Side-chain recognition between a minibinder and mycothiol acetyltransferase

The target, mycothiol acetyltransferase from Bacillota: MEIGEADEISRIYAASWKYAYRGMVPQAYLYELSELRWSPFLAENPSNSFVLLERGEYIGTSSISPARDEKMAGWGEIISLYLLPEYFGKGYGKVLFQNSVQELNRRGFARIYLWTLEDNQRAIRFYEKLGFTNDGGTISCKIGGKALTEVRYILIGD

The starting design, a 64-residue minibinder: MKKKKYKLKQKIDGKDGKLYEIVFTAFEDENDEDYYEAYVEVDGKEIYLDKSKKLKDLINKYSL

The two are predicted to dock like this:
């Protein structure tokens, strides 16, 4: 992935974080969040990302990989799925999500997981609608000095 | 009178060690039905590959 494209995608990450995580992640952290925070990560593995464009504008992205969590060895992972906030509720999230699952299946992963903040009810409802279920897995993380809990959602394919 | 809706782009590792960019462009046709075209991008130019009424068929065929 070219540096310029990684920067554009990172801006989607940042915009989505500032909107979607209001009230969950500390506002000071969100305010100071660099738009280029994810550019190095995105540039390392360009074949792991999908990008949505509308009329030449970068509007959404998703990222996948083999499981990064050793407890999930052999699983596929959806690392992230983000849209610019003005594009929520238009079916674009479903496009990104379904194609991410299909690509993980094509790469040989029949079992897929993701992590989401436990307080992110919009994301949880979205994943449940698309067939994901909570398996009881949790991890603690710290963002902007605040302790947060992520919950694991899984999809086991046909 | 096709109306362009969006593009979905994916980079694919070719067997020659090069990265290829596959572009799926979504349209609505005159009857408001979804319609898709697949392209590979080479040197800033999109080269037509295929079309289908089902995006998943193009992804399965061209997302190596």
């Amino acid at each position: 992935m070219e540096i310029g494209e990684a920067d554009e995608i990172s801006r989607i990450y940042a915009a989505s974080w500032k909107y979607a995580y209001r009230g969950m992640v500390p506002q000071a952290y969100l305010y100071e969040l660099s738009e280029l925070r994810w550019s190095p990560f995105l540039a390392e593995n360009p074949s792991n990302s999908f990008v949505l464009l509308e009329r030449g504008e970068y509007i959404g992205t998703s990222s996948i990989s083999p499981a990064r969590d050793e407890k999930m060895a052999g699983w596929g992972e959806i690392i992230s799925l983000y849209l610019l906030p003005e594009y929520f509720g238009k079916g674009y999230g479903k496009v990104l999500f379904q194609n991410s699952v299909q690509e993980l299946n094509r790469r040989g992963f029949a079992r897929i997981y993701l992590w989401t903040l436990e307080d992110n009810q919009r994301a949880i409802r979205f994943y449940e609608k698309l067939g994901f279920t909570n398996d009881g897995g949790t991890i603690s993380c710290k963002i902007g000095g605040k302790a947060l809990t992520e919950v694991r959602y899984i999809l086991i394919g046909d | 009178m096709k109306k362009k809706k969006y593009k979905l782009k994916q980079k694919i590792d070719g067997k020659d060690g090069k990265l290829y960019e596959i572009v799926f462009t979504a349209f609505e046709d005159e009857n408001d039905e979804d319609y898709y075209e697949a392209y590979v991008e080479v040197d800033g130019k999109e080269i037509y590959l295929d079309k289908s009424k089902k995006l998943k068929d193009l992804i399965n065929k061209y997302s190596l």

The site comprised an exposed target strand (S49 to E54), an adjacent helical face (Y92 to R107), and a patch around target M1, E5, P46 and S47. The binder's first strand paired with the target strand through the backbones of K7 and K9, while its helix and tail lay against target N99, Q102 and R106. All structures and binding effects below were computed, and no binder was made or tested.

1. The changes were K7F and K56S, and predicted binding worsened greatly. Binder K7 had bonded to target L53, and K56 to target Q102, both through backbone atoms that substitution should preserve. No reliable pose emerged, and the old contacts did not explain why.

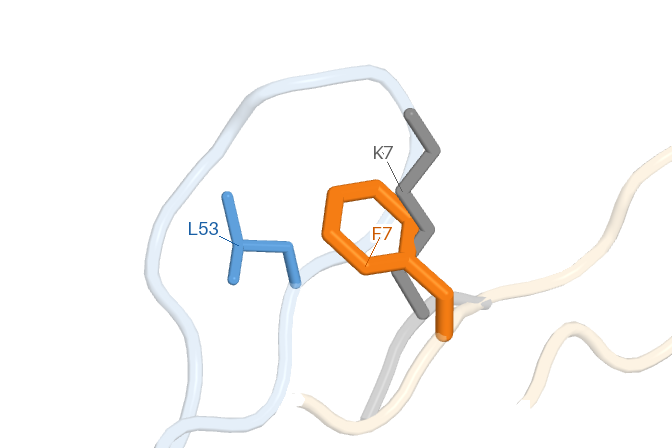
K7F beside target L53, with the old side chain gray, the new one orange and target residues blue. Here and below, any dashes link polar atoms that lie close in one sampled model; the text follows the consensus of the predictions, so the two can differ.

2. With the running best as the baseline, L8R and N60D lowered predicted affinity sharply. Binder L8 had packed against target F50, L52 and N99, and N60 had hydrogen-bonded to target Q102. The variant could not be placed with confidence. Burying arginine's charge in a largely nonpolar pocket was a plausible cause, although N60D may have contributed.

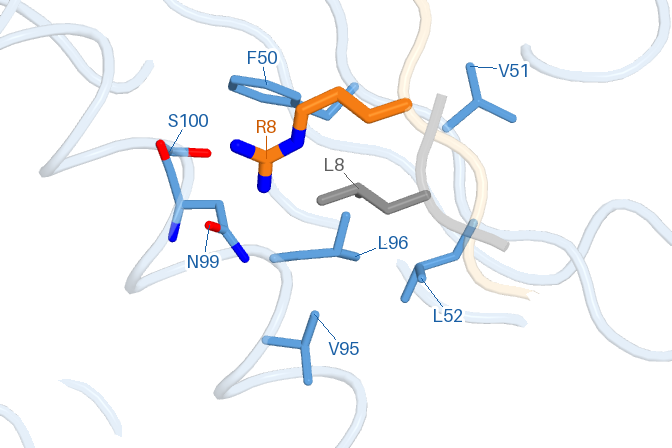
L8R, laid onto the earlier pose, among target F50, L52, V95 and N99.

3. Judged against the running best, the K5F and L64Y variant's predicted hold was neither firmer nor looser. Binder position 5 only grazed target E54, with either side chain. At the tail, Y64 rested against target R106 in place of a backbone hydrogen bond. These peripheral sites apparently offered aromatic rings little, and the starting design remained the running best.

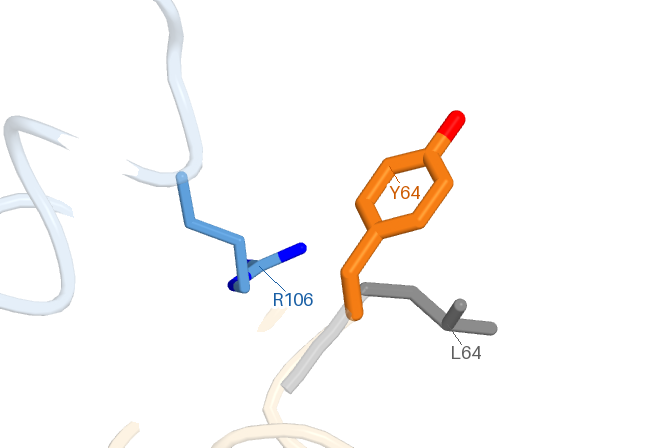
L64Y beside target R106.

4. L8I and I59L on the target: a probable wash in computed binding. Binder I8 touched target V95 instead of F50, L52 and N99, while L59 kept the packing on target N99 and Q102. Both positions seemed to tolerate a reshaped hydrophobic side chain, but neither change was kept.

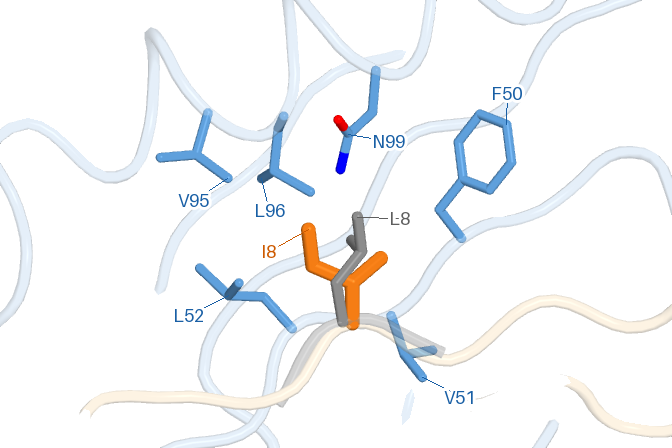
L8I among target F50, L52, V95 and N99.

5. Here the changes were K9Y and K11S, and modelled binding fell steeply. Both binder lysines had formed salt bridges with target E5; K9 had also packed on target L53, and K11 on target M1 and P46. No dependable pose was found. Removing both charges near E5, with little side chain left at position 11, may have undermined this end of the interface.

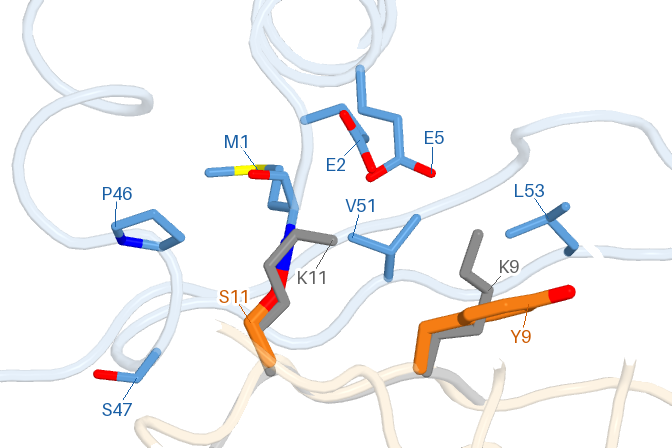
K9Y and K11S near target M1, E5, P46 and L53.

6. Relative to the running best, L8I and K9R kept predicted affinity at baseline. Binder R9 preserved the salt bridge to target E5 and the backbone bond to target V51, suggesting that either basic residue could serve. I8 packed on target V95 and N99. Hydrogen bonds from the binder's helix and tail to target Q102 and R106 disappeared without net penalty. The pair was not retained.

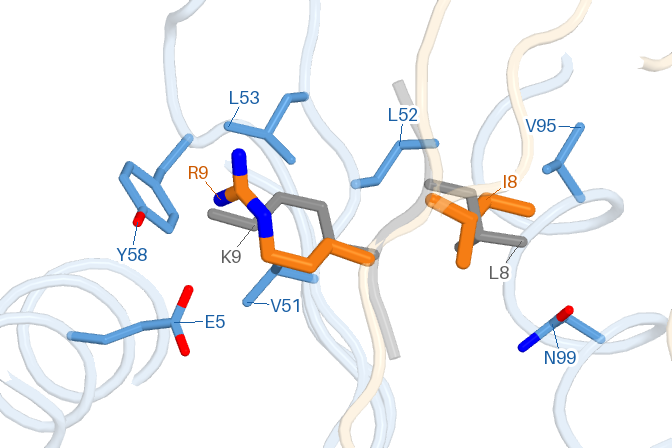
K9R and L8I with target E5, V51, L53, V95 and N99.

7. Against the running best, the L19F and E21L variant's predicted hold was looser. On the binder's second strand, L19 had packed on target P46, and E21 had lain near the like charge of target E5. Removing that repulsion might have helped, but the pose became uncertain, and the old contacts could not show which change was responsible.

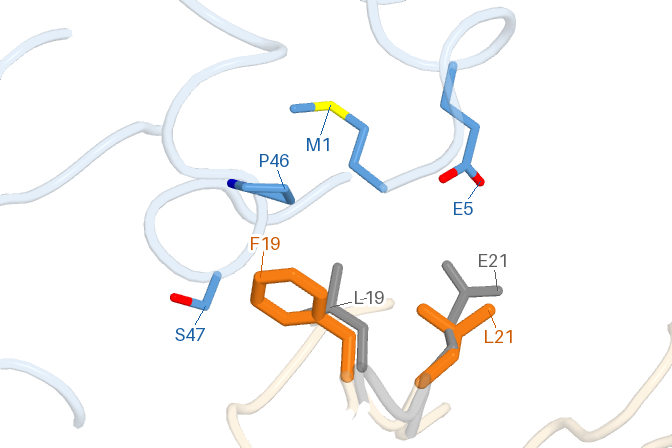
L19F and E21L near target E5 and P46.

8. K5E and Q10N on the target: probable severe impairment of computed binding. Binder K5 had been marginal, whereas Q10 had packed on target F50 and hydrogen-bonded to target E103. No convincing pose resulted. Asparagine, one methylene shorter, may have been unable to serve both partners, though the new acid near target E54 could also have mattered.

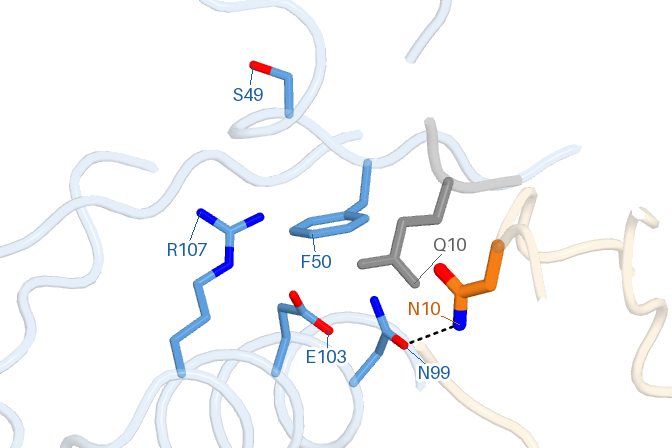
Q10N near target F50, N99 and E103.

9. The changes examined were L8M and I59W, and predicted binding held. Binder M8 left target F50 but reached V95 and L96, still touching L52 and N99. W59 kept its predecessor's packing and hydrogen-bonded to target N99. Elsewhere, binder K9 lost its salt bridge and two backbone hydrogen bonds lapsed, perhaps offsetting the gains. The starting design stood.

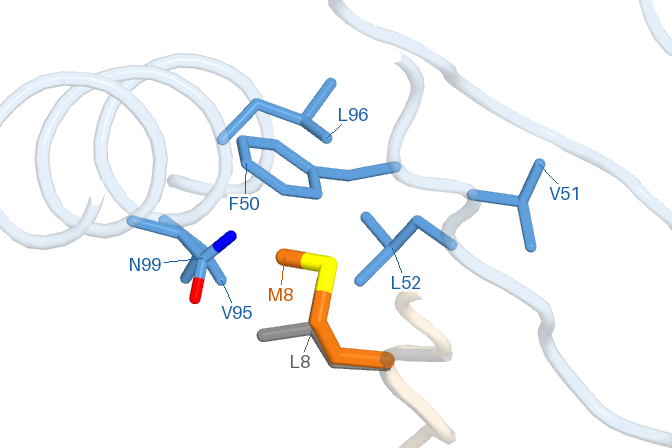
M8 of the L8M change among target F50, L52, V95, L96 and N99.

10. Taking the running best as the baseline, Q10I and S63L greatly reduced expected affinity. Binder S63 had lain against target R106 and bonded to it through the backbone. The variant lacked a trustworthy pose. Isoleucine could not reproduce Q10's hydrogen bond to target E103, a possible cause that was not separable from the tail change.

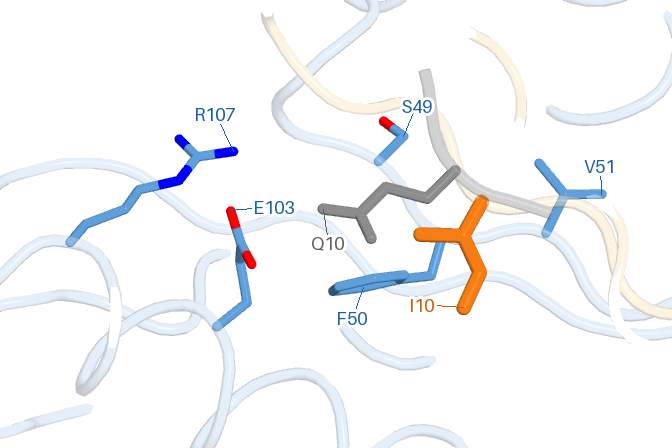
Q10I, laid onto the earlier pose, near target F50 and E103.

11. Compared with the running best, the Y6H and N60L variant's modelled grip was weaker. Binder Y6 had covered target L52, Y92 and V95, a nonpolar patch that the smaller, more polar histidine may have suited poorly. Leucine also lacked the amide with which N60 had met target Q102. The new pose was too uncertain to decide between these explanations.

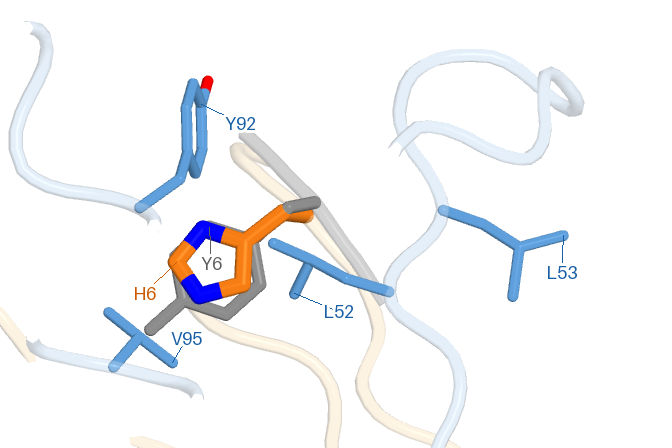
Y6H near target L52, Y92 and V95.

12. K11F and D13N on the target: probable improvement in computed binding. Binder F11 gave up the salt bridge to target E5 but packed on target M1, E5, P46 and V51, while N13 kept the hydrogen bond to target S47. A ring covering this partly nonpolar patch seemed the likelier source of the gain, although neither change was tried alone. Both entered the new running best.

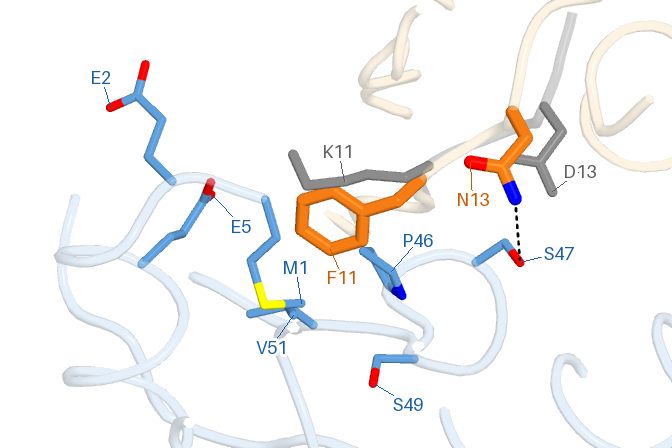
K11F and D13N with target M1, E5, P46, S47 and V51.

13. This design carried Y6W and L64D, and predicted binding stayed level. Binder W6 covered target L52, Y92 and V95 just as tyrosine had, suggesting that either large aromatic fitted. D64 replaced packing on target R106 with a salt bridge, whose benefit may have been small at a chain end. Neither change was kept.

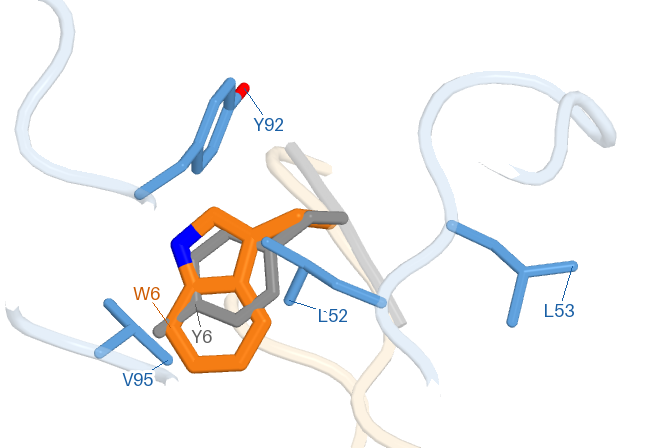
Y6W against target L52, Y92 and V95.

14. With the running best as the baseline, L55K and I59V raised predicted affinity. In the binder's helix, L55 had scarcely reached target N99, whereas K55 hydrogen-bonded to it. Position 59 shifted its packing from target N99 to R106, and binder Q10 also gained a bond to N99. Although binder L8 and F11 lost some packing, the helix may have matched this polar face better. Both changes were carried forward.

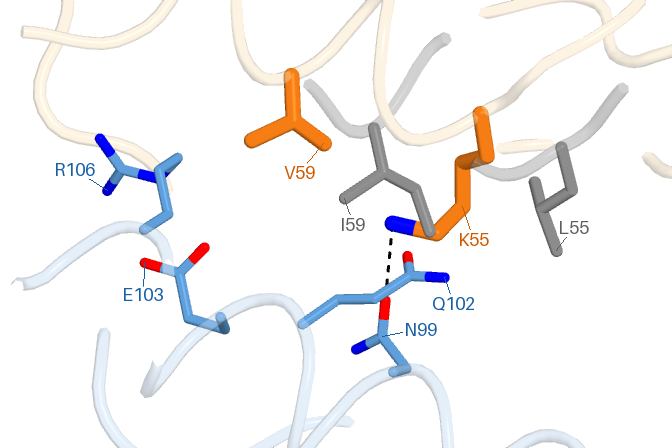
I59V and L55K facing target N99, Q102, E103 and R106.

15. Judged against the running best, the F24Y and L64N variant's predicted hold was firmer. Binder position 24 had no persistent target contact before or after, and N64 lost the backbone bond to target R106 seen with leucine, so direct contacts did not explain the gain. Binder L8 regained target F50 and Q10 regained target E103, hinting at an indirect adjustment. This became the running best.

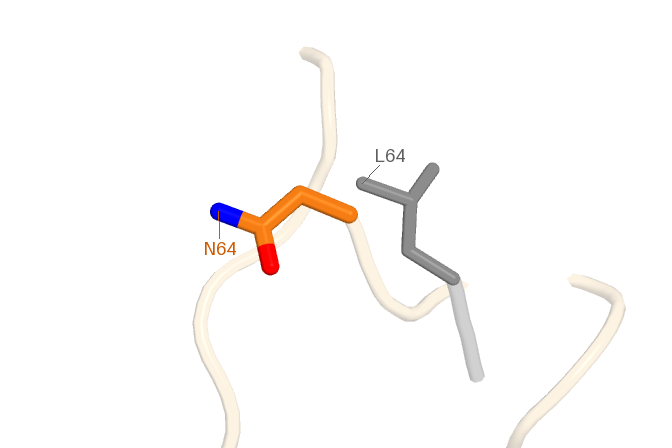
L64N, with no target residue near enough to be drawn.

16. Q10R and F11K on the target: probable major impairment of computed binding. Binder R10 formed a salt bridge with target E103 but approached the like charges of target R106 and R107. K11 restored the salt bridge to target E5 while losing the ring's packing on E5 and S49. Charge repulsion and reduced coverage could each have outweighed the new ion pairs.

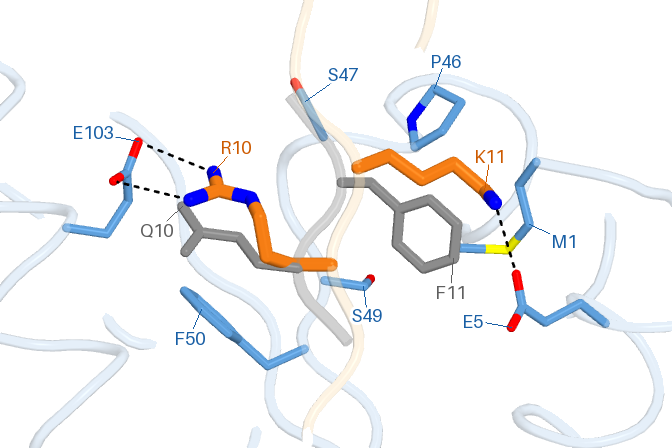
F11K and Q10R with target M1, E5, P46, F50 and E103.

17. Here the changes were Q10R and I22F, and predicted binding deteriorated greatly. Binder position 22 made no lasting target contact in either form. R10 again paired with target E103 close to target R106 and R107, and binder N13 lost its bond to target S47. The recurrence implicated arginine, though an effect of F22 on the binder's fold remained possible.

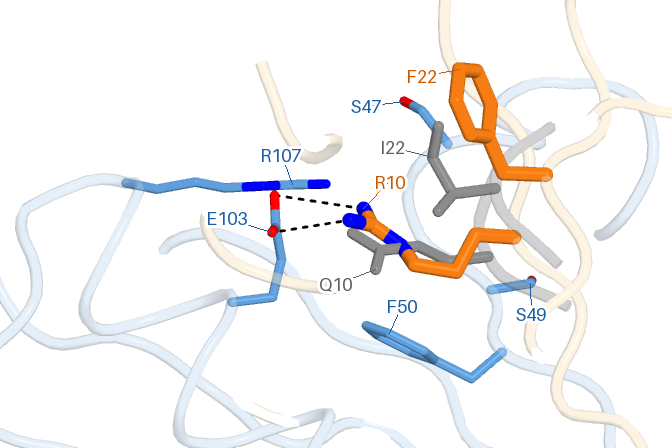
Q10R and I22F, with target F50, E103 and R107.

18. Relative to the running best, L8I and F11K lowered predicted affinity markedly. Binder I8 exchanged target F50 and L52 for V95, K11 again traded ring packing for a salt bridge to target E5, and N13 lost its bond to target S47. Because L8I had been tolerated in earlier designs, losing phenylalanine was the likelier cause.

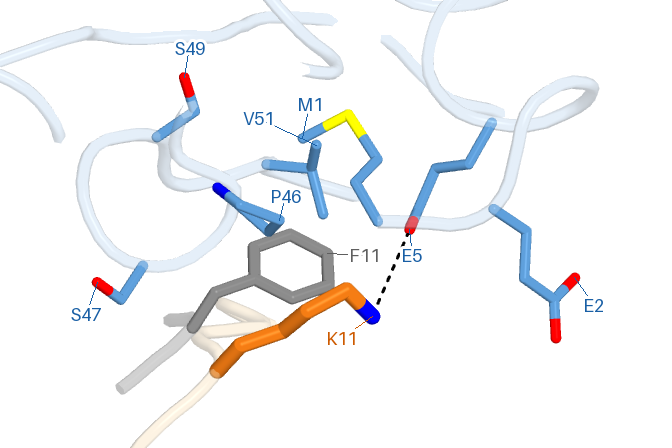
F11K near target M1, E5, P46 and S49.

19. Against the running best, the K7W and K55L variant's predicted hold was far looser. Binder W7 kept the backbone bond to target L53 and added packing on target L53, E54 and R55. Binder K55, by then hydrogen-bonded to target Q102, became a leucine that only brushed target V95 and N99. Losing that polar contact may have been costly, but the aromatic at position 7 could have shared the blame.

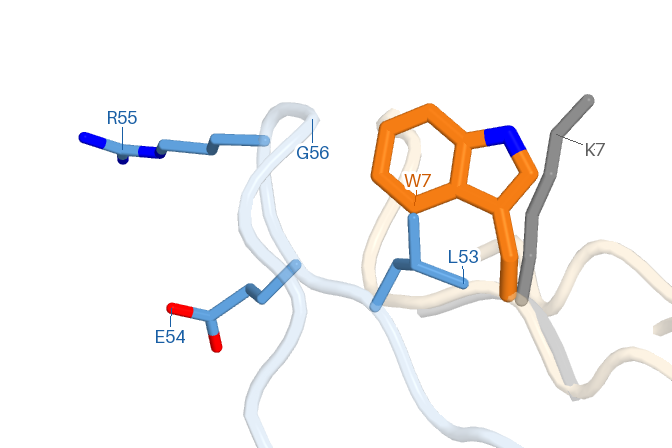
K7W beside target L53, E54 and R55.

The best design overall was design 15, which combined K11F, D13N, F24Y, L55K, I59V and L64N. It had a confidently modelled interface and was predicted to bind far better than the start.

Its sequence: MKKKKYKLKQFINGKDGKLYEIVYTAFEDENDEDYYEAYVEVDGKEIYLDKSKKKKDLVNKYSN

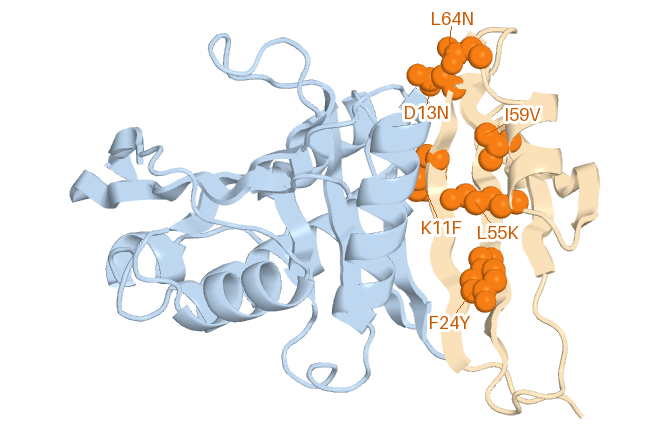
The final complex, with the target pale blue, the binder pale orange and the side chains that differ from the start as orange spheres.

The predictions favored a binder strand paired with target V51 and L53 through positions 9 and 7, with its side chains matched to the patches on either side. These were a large aromatic at 6 over target L52, Y92 and V95; an aliphatic residue at 8; lysine or arginine at 9 toward target E5; glutamine at 10 between target F50 and E103; and phenylalanine at 11 over target M1 and P46. They also favored a hydrogen-bonding residue at 13 for target S47 and, in the helix, lysine at 55 toward target N99 or Q102, paired with valine at 59. Position 64 accepted varied chemistry.

Because changes came in pairs, the warnings were inferences. The predictions disfavored arginine at 8, any tested replacement for Q10, a return to lysine at 11, and designs with an aromatic at 7. An added salt bridge was no assurance of better predicted binding, particularly when it displaced packing or brought a positive charge near target R106 and R107.